The target is a DUF6933 domain-containing protein from Nitrospirota.

Target sequence: MRIIHCTKKLLKELDVSLVEPDKIPQPTEGLGNWYANLLRIDRRKCLLFTNEKSLYTFLIPKVLKANLKNIEEEFLIHLSYNLQNEGFGLEVINKIMQEYQEIGFAKTSNRQVLGSMNEFAFQYEVLIEQKEGLENIRILELNKHINRTIMGALKYKYPIEALRNLLKSH

Starting minibinder: MAKRKTILERAADRLVEYLEDLAEEYGPELLELVASEVSGIDPGVSPFRFFIQMVSIFLDAVEKLEERKKK

Predicted starting complex, target first:
Amino acid sequence: MRIIHCTKKLLKELDVSLVEPDKIPQPTEGLGNWYANLLRIDRRKCLLFTNEKSLYTFLIPKVLKANLKNIEEEFLIHLSYNLQNEGFGLEVINKIMQEYQEIGFAKTSNRQVLGSMNEFAFQYEVLIEQKEGLENIRILELNKHINRTIMGALKYKYPIEALRNLLKSH
Amino acid sequence: MAKRKTILERAADRLVEYLEDLAEEYGPELLELVASEVSGIDPGVSPFRFFIQMVSIFLDAVEKLEERKKK
Repeated sequence: MRIIHCTKKLLKELDVSLVEPDKIPQPTEGLGNWYANLLRIDRRKCLLFTNEKSLYTFLIPKVLKANLKNIEEEFLIHLSYNLQNEGFGLEVINKIMQEYQEIGFAKTSNRQVLGSMNEFAFQYEVLIEQKEGLENIRILELNKHINRTIMGALKYKYPIEALRNLLKSH
Repeated sequence: MAKRKTILERAADRLVEYLEDLAEEYGPELLELVASEVSGIDPGVSPFRFFIQMVSIFLDAVEKLEERKKK
């Protein structure tokens, strides 16, 4: 089982049971757990997902009730799109997808991850404003760009580099 | 005993629904654009991988059709 840690704002929109803090797995192998937040950009709801270990991040723009009801499926679908766009092979992506066959939900707890997510949220807002709204962006390219920003929490490395290093040690 | 669908099986079902919706919205013009690329997909891949490739091909074709409308 892997965990998506959800902010209070996101949990208000979800109808999910929460995993108790003492039952949250701390996996040493694979990509591990994720953090998710609900953003409002260009007056539209968006989902931000950030990997706890690597800070690899992607945005799902313009989410509706139906998307939120199916958040597990949306997570896997959009994770696979972004990994394909990064040039990962399909066998690697399939192995990653197998890691998330069972997903639980929990409250957030890691302040460094939340701080990084706030930095990502600000960067998305600026970049989308520069393109004059969500209708003028290519989300896979924007996500690729975001993962090539230097993060202090990663000792001045890119999230995509941290992700690649995480996958090498397995 | 009946098995619950896995998350990957549910994701594949949603991808099929999405492909059906795209085909209905854009009709035969979309199907003409994607035909050769779809026929090139290895049928031996897992169902989820197959439909992810299908969606990628279909979305590229939809983008081309939307650009034609602007011209």

Every structure here, and every gain, loss or tie in binding, was computed rather than measured.

## Mutant 1

Relative to the starting sequence, A11->E + F48->H + R49->I + I52->Y made the design a poorer predicted binder. Position 11 sat in the binder's first helix and the others in its third. Neither version settled into a reliable pose, so no contacts could explain the drop, and the starting design stayed as the parent sequence.

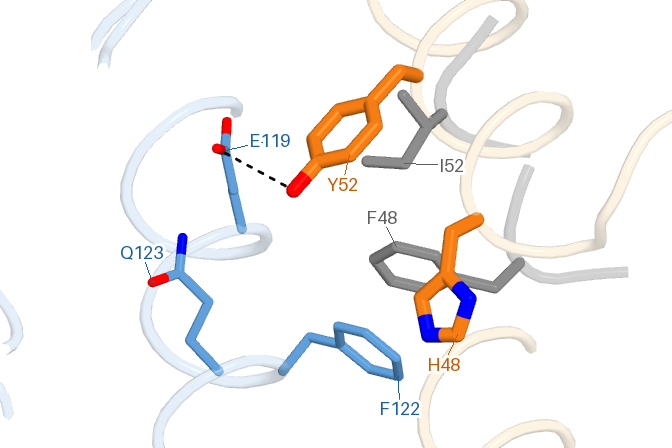
I52->Y and F48->H near target E119, F122 and Q123, with the old binder laid onto the new pose; old side chains are gray, new ones orange and target residues blue. In every panel, a dashed line is a polar contact in that particular model; the description keeps to bonds found in a majority of the models.

## Mutant 2

R10->S + R14->V + L15->M + R49->K weakened predicted binding. The set removed two positive charges from helix 1 while keeping one in helix 3. The binder's placement was again uncertain, so I couldn't blame any one substitution, and none was kept.

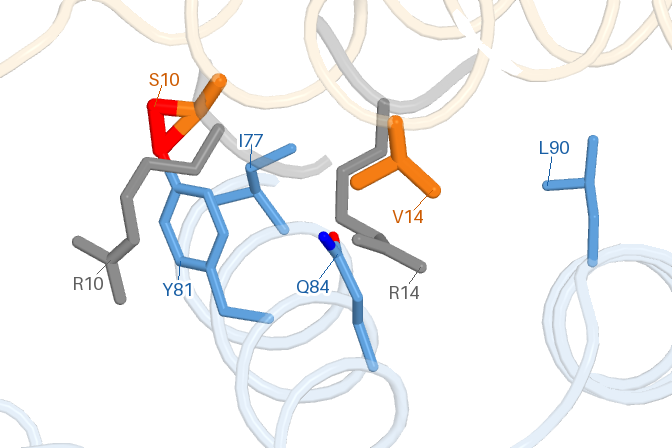
R14->V and R10->S near target I77, Y81, Q84 and L90, with the old binder laid onto the new pose.

## Mutant 3

I52->V, in helix 3, improved predicted affinity. The binder now had a well-defined pose, with V52 resting against the target's L90 and I93. Valine is one carbon smaller than isoleucine and may have fitted this hydrophobic patch more easily, though there was no trustworthy earlier pose to compare. This became the parent sequence.

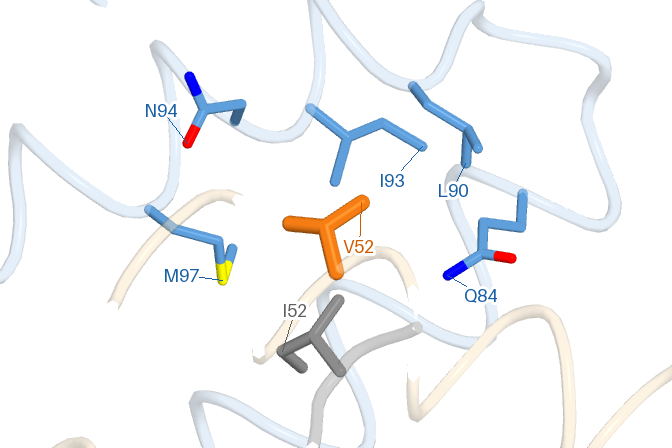
I52->V beside target Q84, L90, I93, N94 and M97, with the old binder laid onto the new pose.

## Mutant 4

Carrying R14->F, the binder formed a much weaker predicted interaction than the parent sequence did. In helix 1, R14 had lain along target N70, E73 and I77 and made a salt bridge to E74. With phenylalanine, no dependable pose remained. A rigid aromatic ring may have been awkward on this partly acidic surface, and R14 stayed.

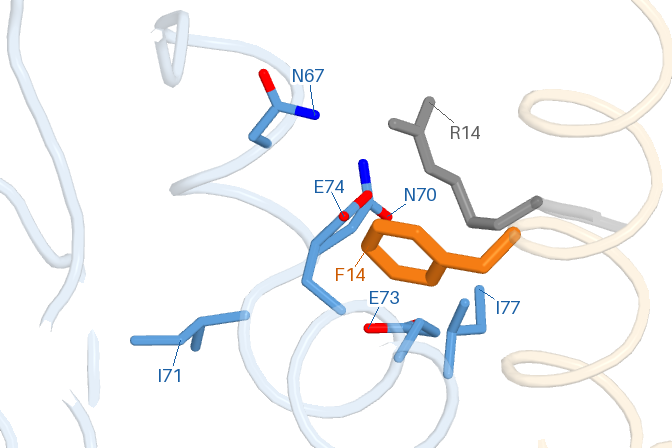
R14->F near target N67, N70, I71, E73, E74 and I77, with the mutant laid onto the earlier pose.

## Mutant 5

Compared with the parent sequence, F48->A made a better predicted binder. The phenylalanine in helix 3 had touched target M97, Q98 and Q101, whereas alanine reached only Q98. Farther along that helix, binder F58 gained contact with target Y81. My guess is that removing the ring let the helix sit more favorably. A48 was carried forward.

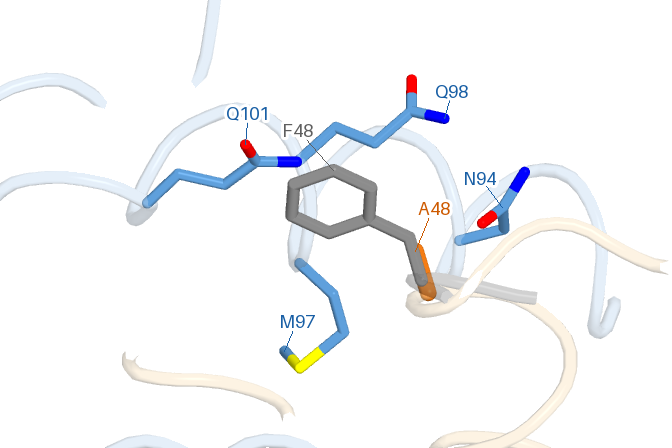
F48->A beside target N94, M97, Q98 and Q101.

## Mutant 6

A48->H reduced predicted binding. Histidine kept the contact with target Q98, restored those with M97 and Q101, and added a hydrogen bond to Q101. The richer contacts didn't account for the loss, although in this background both ring-bearing residues had now fared worse than alanine. The parent sequence kept A48.

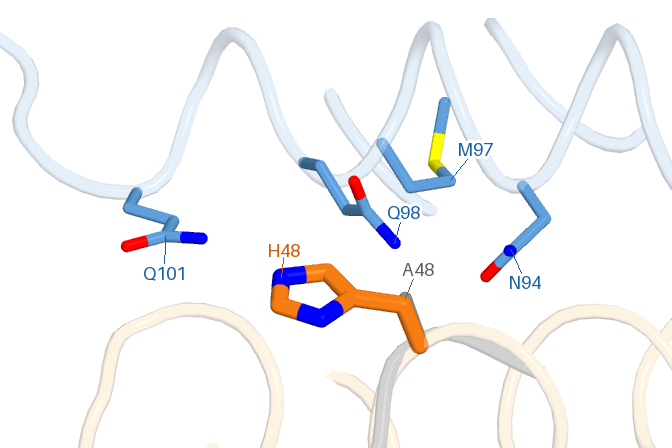
A48->H beside target N94, M97, Q98 and Q101.

## Mutant 7

With V55->A, predicted affinity fell. V55, in helix 3, had nestled against target S80 and Y81, and alanine retained only Y81. Elsewhere, binder L8 picked up target M97, binder L59 reached target L140, and binder S56 hydrogen-bonded to target Q84. These gains apparently didn't make up for the thinner packing at 55, so valine stayed.

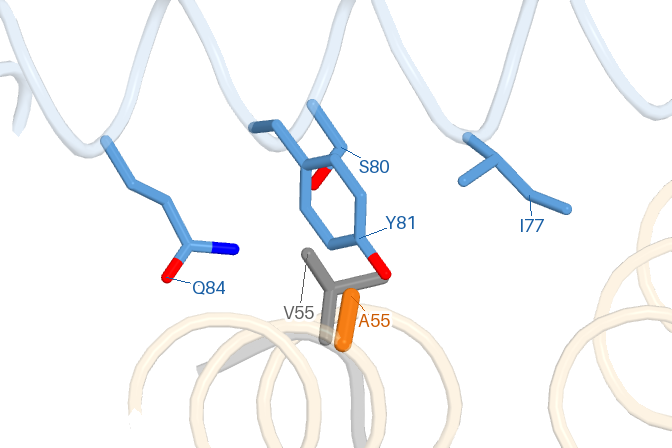
V55->A beside target I77, S80, Y81 and Q84.

## Mutant 8

The modelled interaction of the R14->M mutant was far weaker than that of the parent sequence. Arginine had supplied packing against target E73 and I77 plus the salt bridge to E74. Methionine is also long and flexible, but it is uncharged, and the binder lost its defined pose. Length alone seemed insufficient, and the substitution was dropped.

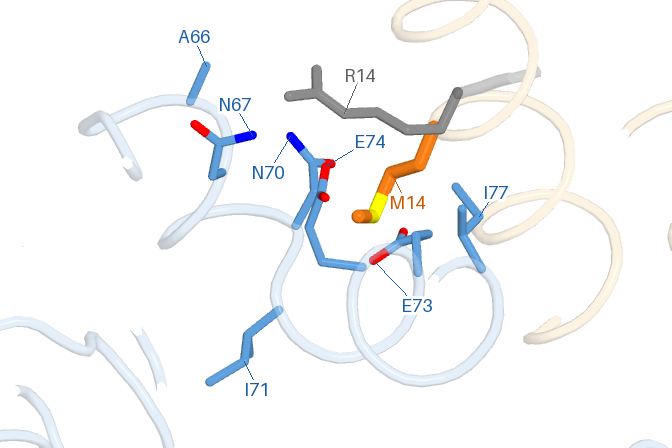
R14->M near target A66, N67, N70, I71, E73, E74 and I77, with the mutant laid onto the earlier pose.

## Mutant 9

Relative to the parent sequence, L59->F gave a roughly equivalent predicted binder. Leucine, in helix 3, had contacted target Y81 and Q84, while phenylalanine touched only Y81. Either hydrophobic side chain appeared adequate against the tyrosine ring. With nothing gained, L59 was retained.

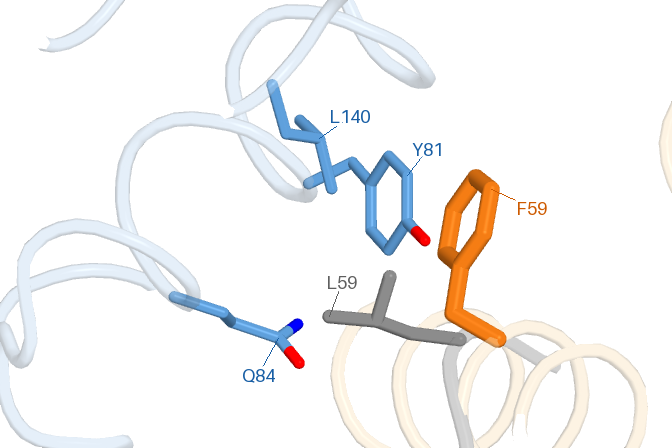
L59->F beside target Y81, Q84 and L140.

## Mutant 10

R14->L had little effect on predicted binding. Leucine gave up the salt bridge and the contact with target E73, but lay against N70, E74 and I77. Binder L8 also gained target L76, and binder A11 gained target I77.

So the charge at 14 wasn't indispensable. Closer packing of helix 1 may have compensated, though the contacts didn't reveal why leucine managed this when methionine and phenylalanine had not. The parent sequence kept arginine.

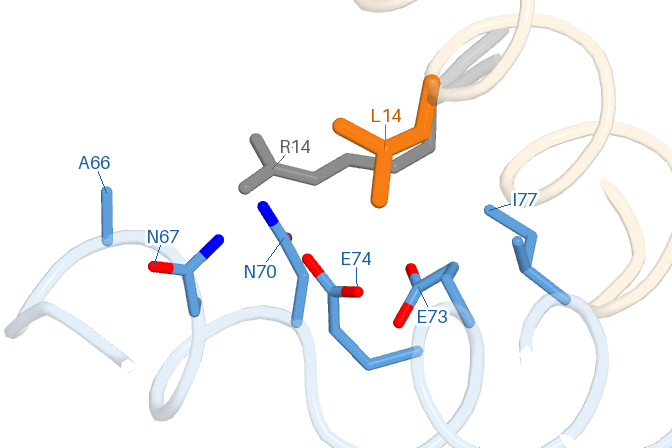
R14->L beside target A66, N67, N70, E73, E74 and I77.

## Mutant 11

For I7->K + F51->V + V55->A + K71->R, predicted affinity dropped sharply and the pose became unreliable. I7, in helix 1, had been tucked against target E72, L76, Q101 and I103. F51, in helix 3, had covered target L76, I77 and M97, and V55 had met S80 and Y81. The binder's terminal K71 had made no consistent contact.

Burying a charge while shrinking two hydrophobic side chains plausibly undermined the core of the interface. Only V55->A had been tested alone, with a milder loss, so I couldn't apportion the rest. The set was discarded.

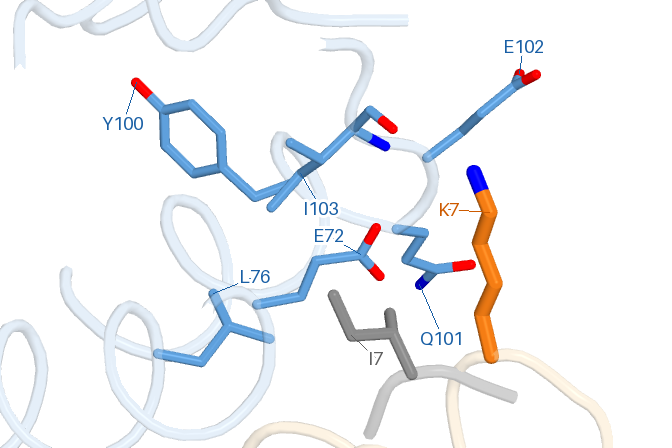
I7->K near target E72, L76, Y100, Q101, E102 and I103, with the mutant laid onto the earlier pose.

## Mutant 12

Carrying A11->N, the binder was predicted to hold the target much more weakly than the parent sequence did. A11 had sat against target E73, and asparagine left no convincing pose. There was probably little room for a larger polar group where helix 1 met the target, and asparagine is also a poorer helix former. A11 stayed.

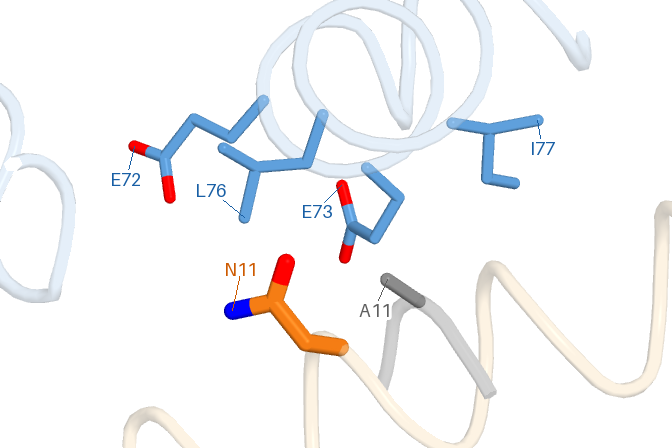
A11->N near target E72, E73, L76 and I77, with the mutant laid onto the earlier pose.

## Mutant 13

Set against the parent sequence, L8->H produced a better predicted binder. Leucine, in helix 1, had touched only target Q101. Histidine kept that contact, leaned on target M97 and hydrogen-bonded to its backbone, while binder V52 also gained M97. The imidazole likely helped by offering both a packing surface and a hydrogen bond that leucine's side chain cannot make. H8 joined the parent sequence.

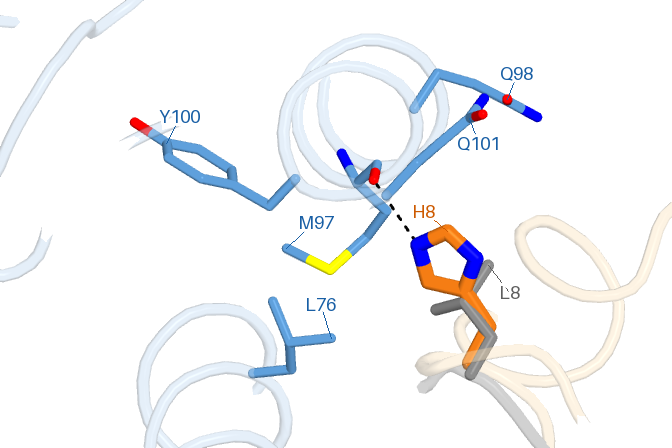
L8->H beside target L76, M97, Q98, Y100 and Q101.

## Mutant 14

Y18->T + A48->H + R49->A + F50->R greatly improved predicted binding. In helix 1, Y18 had hydrogen-bonded to target E74 and touched I77, whereas threonine made no lasting contact. In helix 3, A48 had only grazed target N94, M97 and Q98, but H48 packed against N94 and Q98 and hydrogen-bonded to Q98. R49 had made a salt bridge to target E91 and a backbone hydrogen bond to N94, while alanine merely brushed N94. Neither residue at 50 engaged the target steadily.

Histidine at 48 had hurt in mutant 6, where it bonded to Q101 instead, so its value may have depended on its neighbors or on H8. No substitution could be credited individually, and all four were carried forward.

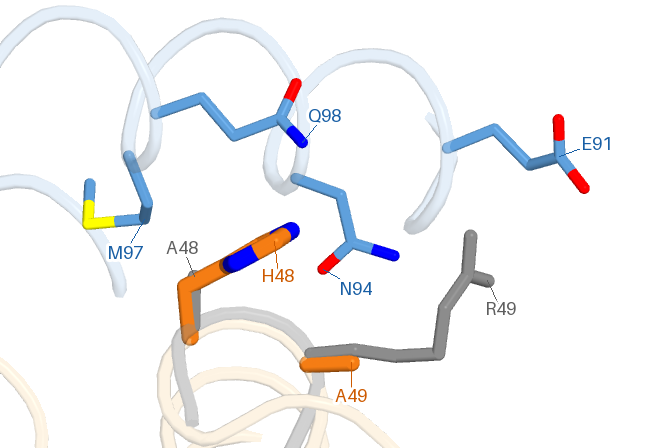
A48->H and R49->A beside target E91, N94, M97 and Q98.

## Mutant 15

I7->A cut predicted affinity steeply. Isoleucine had spanned target E72, L76, Q101 and I103, and alanine reached only E72. Over in helix 3, V52 lost target L90 and S56 lost its hydrogen bond to target Q84. That suggested I7 was an anchor that helped position both helices, and it was retained.

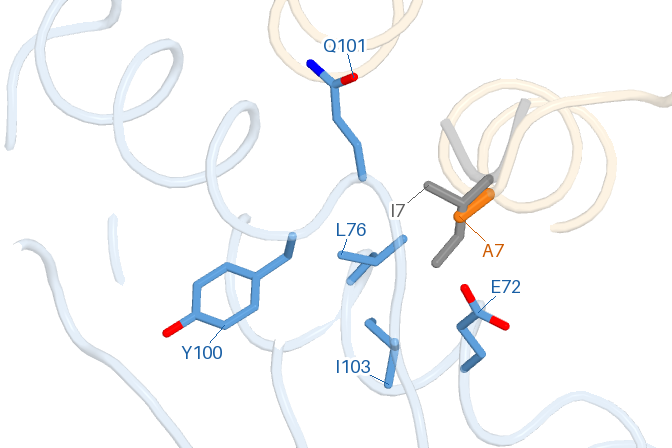
I7->A beside target E72, L76, Y100, Q101 and I103.

## What the predictions favored

The best design was mutant 14, which had a confidently modelled interface and far better predicted binding than the start. It differed from the starting sequence by L8->H + Y18->T + F48->H + R49->A + F50->R + I52->V.

Final sequence: MAKRKTIHERAADRLVETLEDLAEEYGPELLELVASEVSGIDPGVSPHARFVQMVSIFLDAVEKLEERKKK

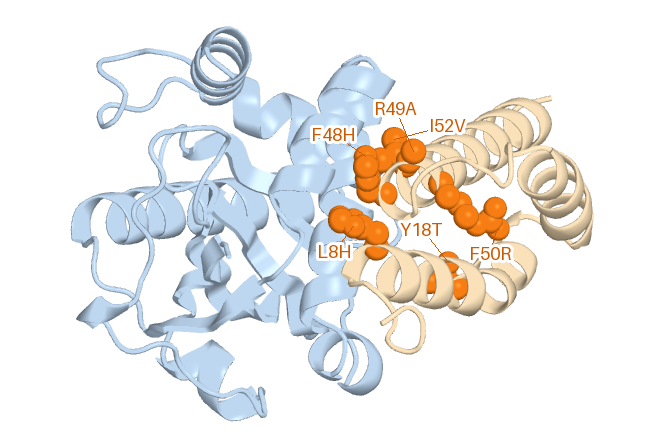
The whole final complex, with the target pale blue, the binder pale orange and side chains that differ from the start as orange spheres.

The predictions favored a hydrophobic center supplied by helices 1 and 3. Binder position 7 needed enough nonpolar bulk to reach target L76 and I103, and a small alanine suited position 11, against target E73 and L76. Valine was preferred at 52, beside target L90, I93 and M97, and at 55, beside S80 and Y81. Binder F51 covered target L76, I77 and M97, while L15, F58 and L59 gathered around target Y81. Of those four, only 59 was varied alone, and it accepted leucine or phenylalanine.

Around that center, the favored design placed polar partners. Binder H8 hydrogen-bonded to the target's M97 backbone, H48 to target Q98 and S56 to target Q84. Salt bridges joined binder R10 to target E72 and E73, binder R14 to target E74, and binder E66 to target R138. Leucine was a workable alternative at 14, and the polar contacts of Y18 and R49 could be given up as part of mutant 14.

The predictions argued against trimming I7 or V55 to alanine, putting asparagine at 11, or using phenylalanine or methionine at 14. They also cautioned against a ring at 48 without regard to its surroundings, since histidine there was favored only alongside other substitutions.